The target was a WYL domain-containing protein from Streptomyces.

Target sequence: MSVTVRLPENGLALARRILGTRIHDVSDAVNGSCTVVVRYPDIESVRQLLQFGDHIEVLTPETARKRISQLARDLVERHSTPAS

Starting antibody Fv, numbered sequentially along each chain: VH: QVQLTESGPGLVAPSQSLSITCTVSGFELSQHYVHWVRQPPGKGLEWLVVIDTDSEPTYNSALKSRLSISKDNSKSQVFLKMNSLQTDDTAMYYCARGLVMQYWGQGTTLTVSS VL: DIELTQSPATLSVTPGDSVSLSCRASQSIYRALHWYQQKSHESPRLLIKYVNILESGIPSRFSGSGSGTDFTLSINSVETEDFGMYFCQQQKGDTATFGGGTKLEIK

Folding the sequences together gives this model.
Amino acid sequence: MSVTVRLPENGLALARRILGTRIHDVSDAVNGSCTVVVRYPDIESVRQLLQFGDHIEVLTPETARKRISQLARDLVERHSTPAS
Amino acid sequence: QVQLTESGPGLVAPSQSLSITCTVSGFELSQHYVHWVRQPPGKGLEWLVVIDTDSEPTYNSALKSRLSISKDNSKSQVFLKMNSLQTDDTAMYYCARGLVMQYWGQGTTLTVSS
Amino acid sequence: DIELTQSPATLSVTPGDSVSLSCRASQSIYRALHWYQQKSHESPRLLIKYVNILESGIPSRFSGSGSGTDFTLSINSVETEDFGMYFCQQQKGDTATFGGGTKLEIK
């Protein structure tokens, strides 16, 4: 599946190191941000994008954007209570 | 600078086949999608096909039986073939780079006429 | 298959007017919609991607809005260089579909 993300231009070098051959297209930057097409085999693989913290935004598809949101909410829930 | 240039036969008789080439420069063809899009005179744009970075094609379903795309990354060339040409295949044929088509060639005119 | 319906087919305006061009999808495409300009005897030019992201070098008088099925390209204070054809394009995976276009012409 092709996932389009928006990330800061100054983060593109790191994105290339992390995402590697999954990057299938990179746009020119506009106002310091660029769009990047990332190829994943399935919806769960998009969790790799969590490595970018709040420096990445999934633009399309909607299913991937929702999946990232759900994973983030799950992490907040998990880490809102003391470790046993 | 990114450049795409289409080349083709110009004039072809009905029932024959089209072969057109997109020659690219300023980027590695192995790292970008390339589309073919056509435009009949005075009409809108019709998407034909894309070839991805793994050389896997996706065709317009209405035209799939007549289309074939391939590429040679080392020659920076993308090849389009279309069979069983009819007069309504007369159009300007463009190649374009990117999943979202950011860069376009100038196009090559195909006329299908007896 | 997803169909895109652009309206109006022709829009006649005077330079300085502000205008809106409509693109309607036959089913939800979320935000996978892009806009192109084509001037006479030129190749298409990408203006806006993913509804509202302007391409490099596109004047700020162009903007996009919408989601789901209804999308709008807006031009504030039309300039003489803006006359030409405008096409919307939907993206589904690797496939594309273009709308029929809107001709923006001088009144």
């Amino acid at each position: 599946m092709s996932v389009t993300v928006r990330l800061p231009e100054n983060g593109l070098a790191l994105a290339r190191r992390i995402l590697g051959t999954r990057i299938h297209d990179v746009s020119d930057a506009v106002n310091g941000s660029c769009t990047v097409v990332v190829r994943y085999p399935d919806i769960e693989s998009v969790r790799q994008l969590l490595q970018f913290g709040d420096h990445i935004e999934v633009l399309t598809p909607e299913t991937a954007r929702k999946r990232i949101s759900q994973l983030a909410r799950d992490l907040v829930e998990r880490h809102s209570t003391p470790a046993s | 600078q990114v450049q795409l240039t289409e080349s083709g036969p110009g004039l072809v008789a009905p029932s024959q086949s089209l072969s057109i080439t997109c020659t690219v420069s300023g980027f590695e063809l192995s790292q970008h999608y390339v589309h073919w899009v056509r435009q009949p005179p005075g009409k809108g744009l019709e998407w034909l096909v894309v070839i991805d970075t793994d050389s896997e094609p996706t065709y317009n379903s209405a035209l799939k039986s007549r289309l074939s795309i391939s590429k040679d990354n080392s020659k920076s060339q993308v090849f389009l073939k279309m069979n069983s040409l009819q007069t309504d295949d007369t159009a300007m044929y463009y190649c374009a780079r990117g999943l979202v088509m950011q860069y376009w060639g100038q196009g090559t005119t195909l006329t299908v006429s007896s | 298959d997803i169909e895109l319906t652009q309206s109006p087919a022709t829009l006649s305006v005077t330079p300085g007017d502000s205008v809106s061009l409509s693109c309607r999808a036959s089913q939800s495409i979320y935000r996978a919609l892009h806009w192109y300009q084509q001037k006479s005897h030129e190749s298409p030019r990408l203006l806006i991607k993913y509804v509202n992201i302007l391409e490099s070098g596109i004047p700020s008088r162009f903007s996009g809005s919408g989601s789901g099925t209804d999308f709008t390209l807006s031009i504030n204070s039309v300039e003489t260089e803006d006359f030409g054809m405008y096409f919307c394009q939907q993206q589904k995976g690797d496939t594309a579909t273009f709308g029929g276009g809107t001709k923006l012409e001088i009144k």

All structures, and all verdicts on whether binding rose, fell or held, were computed rather than measured.

The first mutant changed VH leucine 99 to tyrosine, in CDR-H3, and was predicted to bind far better than the starting design. Leu99 had rested against target Val37 and hydrogen-bonded to Asp25 through its backbone. Tyr99 lost that bond but lay across Ser2, Asp25 and Val37, while VH Gln102 gained a hydrogen bond to target Asp28. The broad ring probably covered these strands more fully. This mutant became the baseline.

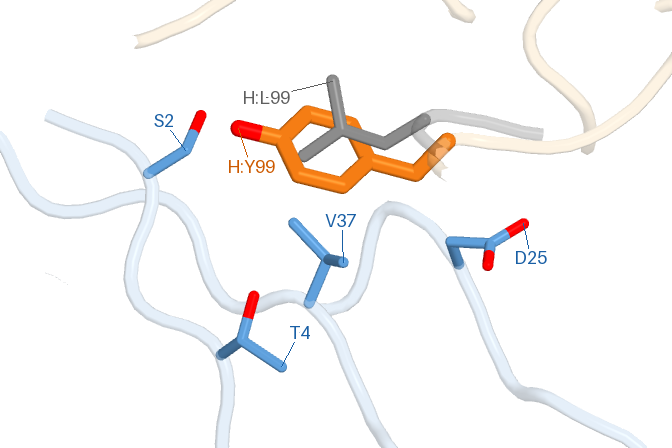
VH leucine 99 to tyrosine near target Ser2, Thr4, Asp25 and Val37, with the old side chain gray, the new one orange and target residues blue. Here and below, any dashes link polar atoms that lie close in one sampled model; only those that persist from model to model count as bonds in the text.

Modelling VH tyrosine 33 to glutamine with VL aspartate 94 to tyrosine suggested poorer binding. Tyr33, in CDR-H1, had leaned on target His24 and hydrogen-bonded to Arg39, whereas glutamine only grazed His24. Tyr94, in CDR-L3, made a hydrogen bond to target Ser2, which aspartate had merely brushed. The lost ring at VH 33 may have outweighed that gain, but the edits were not separated. Neither was kept.

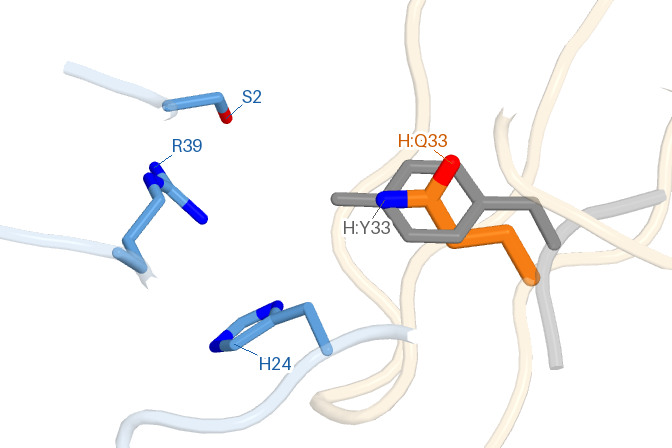
VH tyrosine 33 to glutamine, with target Ser2, His24 and Arg39.

With VH tyrosine 99 changed to glutamine, predicted affinity fell sharply. Gln99 still touched target Val37, restored the backbone bond to Asp25 and hydrogen-bonded to Thr4. However, the packing against Ser2 and Asp25 disappeared, as did the bond from VH Gln102 to target Asp28. Aromatic coverage seemed worth more here than added hydrogen bonds, and Tyr99 stayed.

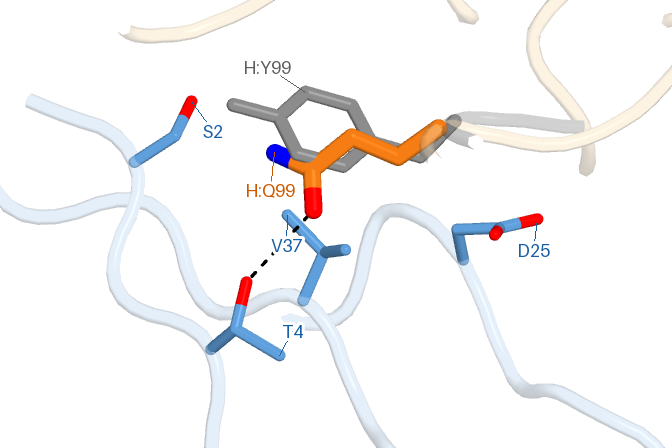
VH tyrosine 99 to glutamine, with target Ser2, Thr4, Asp25 and Val37.

The computed effect of VL tyrosine 30 to phenylalanine with VL isoleucine 53 to leucine was better binding. In CDR-L1, Phe30 gave up the hydrogen bond to target Arg65 and lay against both Glu62 and Arg65. In CDR-L2, Leu53 met target Arg6 as isoleucine had. VL Arg31 was also no longer close to Arg6, perhaps easing repulsion between positive charges. Neither edit could be credited alone, and both entered the baseline.

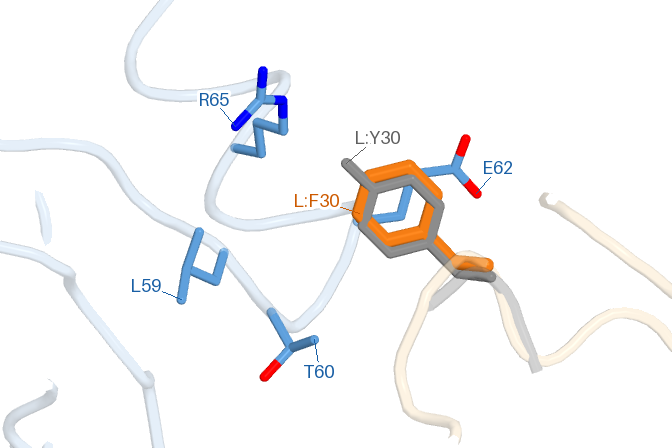
VL tyrosine 30 to phenylalanine, with target Leu59, Thr60, Glu62 and Arg65.

Carrying VH tyrosine 33 to isoleucine and VH glycine 98 to aspartate, the binder was predicted to be severely impaired. Tyr33 had engaged target His24, Asp25 and Arg39, while Gly98, in CDR-H3, lay at the edge of Asp25. The mutant could not be placed reliably on the target. Losing the ring or bringing a negative charge near Asp25 could each have hurt. Both edits were dropped.

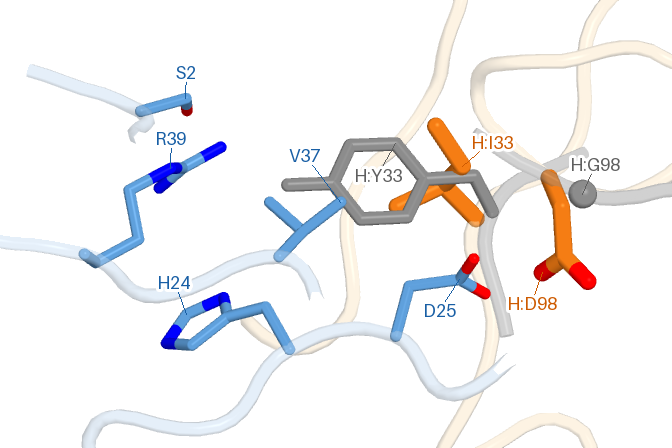
VH tyrosine 33 to isoleucine and glycine 98 to aspartate, laid onto the baseline pose, with target Ser2, His24, Asp25, Val37 and Arg39.

Pairing VH tyrosine 33 to asparagine with VH glycine 98 to alanine gave far poorer predicted binding, again without a trustworthy model of the complex. Alanine is uncharged, so repulsion could not explain both pairs. The binder probably needed the tyrosine, the small size and flexibility of glycine, or both. The baseline stood.

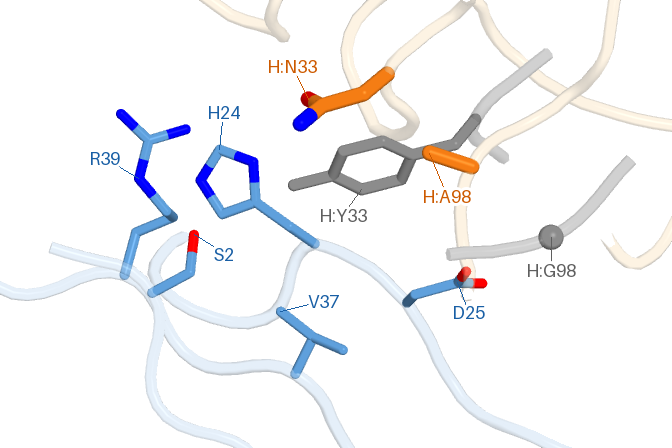
VH tyrosine 33 to asparagine and glycine 98 to alanine, with target Ser2, His24, Asp25, Val37 and Arg39.

When VL tyrosine 50 to arginine was combined with VL serine 56 to isoleucine, both in CDR-L2, expected affinity dropped steeply. Tyr50 had hydrogen-bonded to target Thr4 and nestled against Thr4, Leu59 and Thr60, whereas Ser56 had only skimmed Val30. No dependable binding position emerged. The well-connected tyrosine seemed the likelier loss, and the pair was discarded.

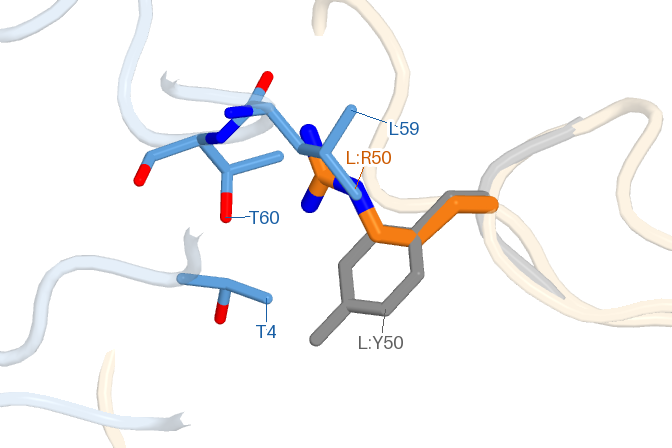
VL tyrosine 50 to arginine, laid onto the baseline pose, with target Thr4, Leu59 and Thr60.

The modelled effect of VH threonine 53 to valine, in CDR-H2, was about neutral. Threonine had both touched and hydrogen-bonded to target His24. Valine, similar in shape but lacking the hydroxyl, kept only the packing, so the bond apparently added little. The baseline was unchanged.

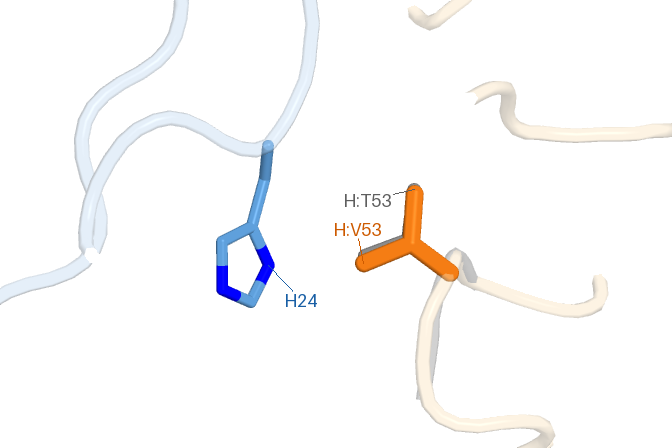
VH threonine 53 to valine, with target His24.

Carrying VH threonine 53 to valine together with VL phenylalanine 30 to aspartate, the binder improved in predicted binding. Val53 again rested on target His24. Asp30 left target Arg65 but stayed against Glu62 and hydrogen-bonded to its backbone. Elsewhere, VL Asp94 gained a hydrogen bond to target Ser2, while VH Tyr33 and Asp52 released target Arg39. Since valine alone had been neutral, Asp30 probably drove the gain. An acid beside glutamate might seem unpromising, but a carboxylate can accept a bond from a backbone amide. This pair joined the baseline.

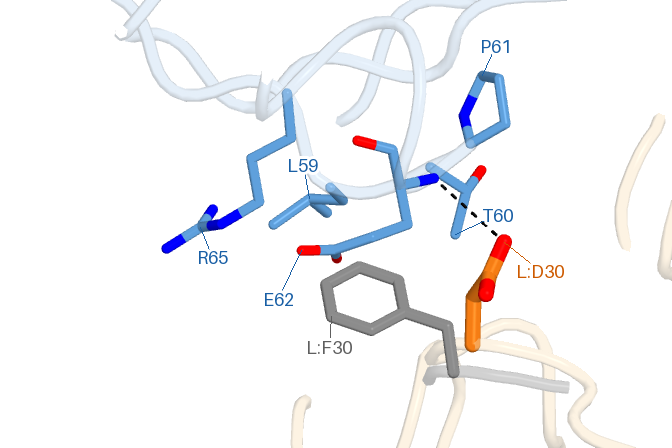
VL phenylalanine 30 to aspartate, with target Leu59, Thr60, Pro61, Glu62 and Arg65.

Changing VH tyrosine 103 to glutamate with VL arginine 31 to lysine was predicted to give much weaker binding. Tyr103, in CDR-H3, had hydrogen-bonded to target Asp28, and glutamate replaced that bond with a nearby like charge. Lys31, like the arginine, hardly reached target Leu59 and Thr60. Repulsion at Asp28 was the more plausible cause, though it was not isolated. Neither edit was retained.

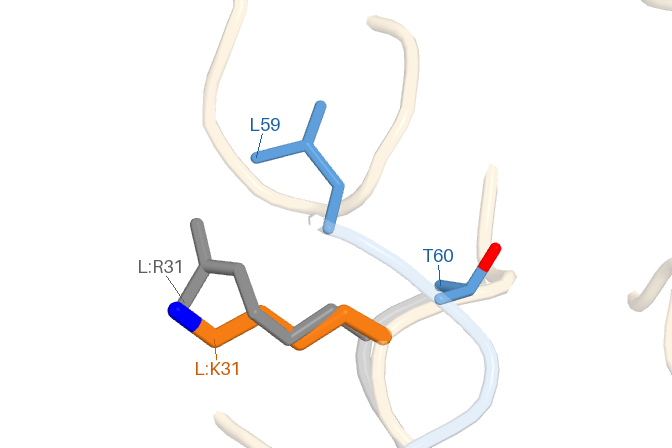
VL arginine 31 to lysine, with target Leu59 and Thr60.

With VH tyrosine 99 to proline and VH glutamine 102 to glutamate, predicted affinity decreased greatly. Pro99 sat against target Asp25, Val26 and Ser27, abandoning Ser2 and Val37. Glu102 lost the bond to target Asp28, as might be expected of two carboxylates, which normally have no hydrogen to share. VL Lys49 also lost its bond to target Ser27, and VL Asp94 a salt bridge to Arg39. New contacts from CDR-H1 apparently could not compensate, and the baseline remained.

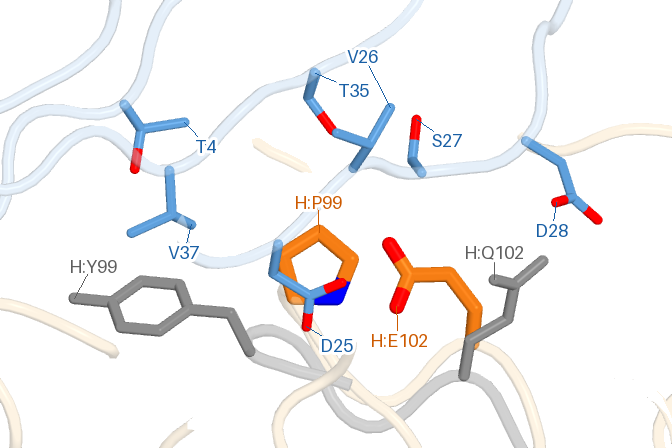
VH tyrosine 99 to proline and glutamine 102 to glutamate, with target Thr4, Asp25, Val26, Ser27, Asp28, Thr35 and Val37.

The computed effect of VL leucine 54 to tyrosine with VL glutamate 55 to tryptophan was reduced binding. Both original CDR-L2 residues had only brushed target Val30. Tyr54 did the same, while Trp55 settled against Asp28 and Val30. The contacts did not explain the decline, and the pair was set aside.

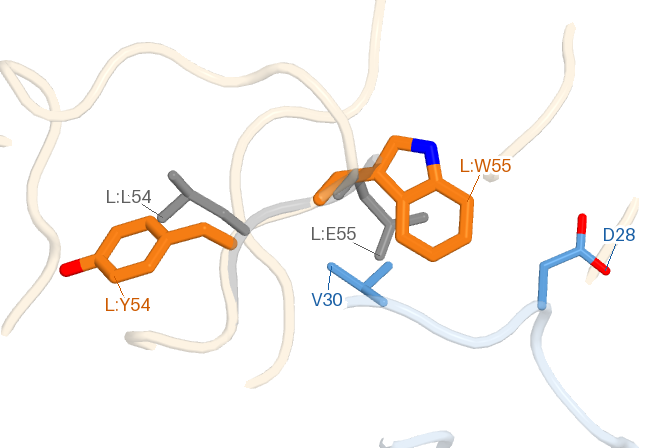
VL leucine 54 to tyrosine and glutamate 55 to tryptophan, with target Asp28 and Val30.

Carrying VL lysine 49 to serine and VL leucine 53 to aspartate, the binder was predicted to be far weaker. Lys49, a framework residue, had hydrogen-bonded to target Ser27 and Thr35 and lain along Thr35. The short serine made no lasting contact. Asp53 traded packing against target Arg6 for a salt bridge, but VL Tyr50 lost its bond to target Thr4. The new charge pair seemingly could not offset these losses, though its own worth stayed unknown. Both edits were rejected.

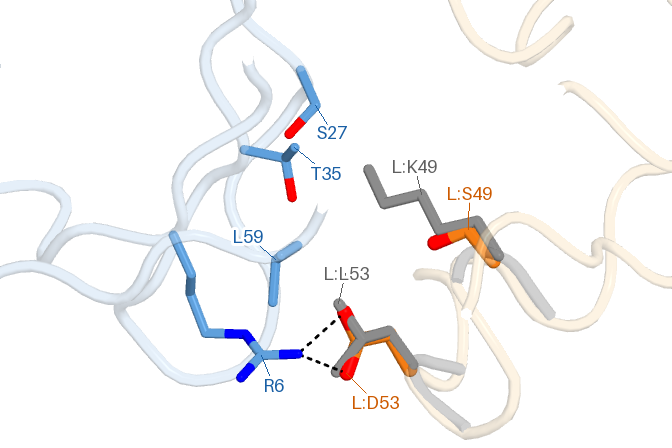
VL leucine 53 to aspartate and lysine 49 to serine, with target Arg6, Ser27, Thr35 and Leu59.

Modelling VL tyrosine 50 to arginine alone suggested far poorer binding, with no reliable placement on the target. In this baseline, Tyr50 touched target Thr4, Thr35, Leu59 and Thr60 and hydrogen-bonded to Thr4. A flexible, charged chain probably could not replace a ring on this uncharged patch. The edit was thus damaging even without its earlier partner, and Tyr50 stayed.

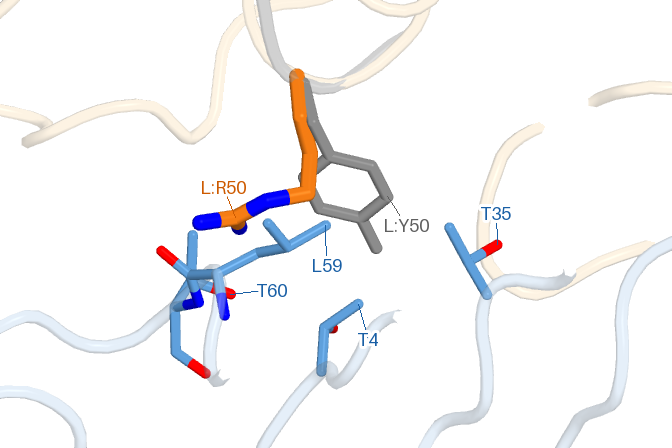
VL tyrosine 50 to arginine, laid onto the baseline pose, with target Thr4, Thr35, Leu59 and Thr60.

With VL leucine 54 changed to proline, expected affinity stayed about level. Both residues only skimmed target Val30, so this position probably contributed little directly. VH Tyr33 gained a hydrogen bond to target His24 without evident benefit, and the edit was not kept.

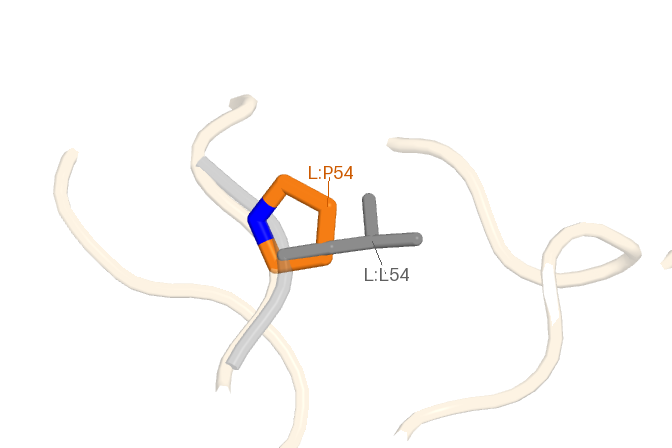
VL leucine 54 to proline, with no target residue close enough to be drawn.

The best design therefore carried VH threonine 53 to valine, VH leucine 99 to tyrosine, VL tyrosine 30 to aspartate and VL isoleucine 53 to leucine. It was predicted to bind far better than the start, with a confidently modelled interface.

Final design: VH: QVQLTESGPGLVAPSQSLSITCTVSGFELSQHYVHWVRQPPGKGLEWLVVIDVDSEPTYNSALKSRLSISKDNSKSQVFLKMNSLQTDDTAMYYCARGYVMQYWGQGTTLTVSS VL: DIELTQSPATLSVTPGDSVSLSCRASQSIDRALHWYQQKSHESPRLLIKYVNLLESGIPSRFSGSGSGTDFTLSINSVETEDFGMYFCQQQKGDTATFGGGTKLEIK

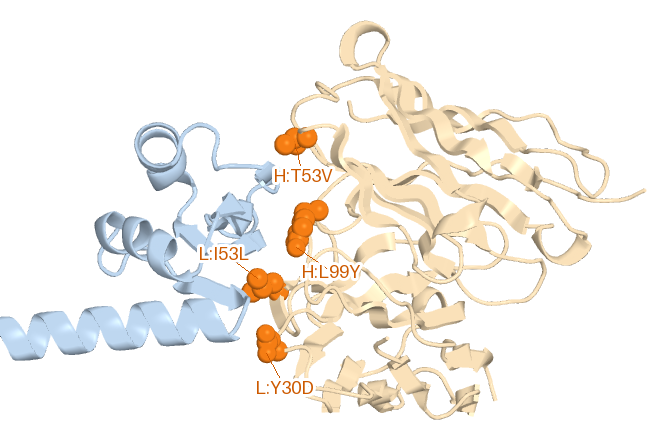
The final complex, with the target pale blue, the binder pale orange and side chains differing from the start as orange spheres.

For this target, the predictions most clearly favored tyrosines at VH 99, over target Ser2, Asp25 and Val37, and at VL 50, against target Thr4, Thr35, Leu59 and Thr60. They also favored VL Asp30 at the backbone of target Glu62, and accepted threonine or valine at VH 53 beside target His24. Evidence from paired edits supported keeping VH Tyr33 on His24, glycine at VH 98, and the neutral hydrogen-bond donors VH Gln102 and Tyr103 facing target Asp28. It likewise supported the long VL Lys49 reaching target Ser27 and Thr35, nonpolar VL Leu53 against target Arg6, and VL Asp94 meeting target Ser2 and Arg39. The predictions argued against trading the central rings for polar or charged side chains, placing acids near target Asp28, and adding bulky aromatics at both VL 54 and 55.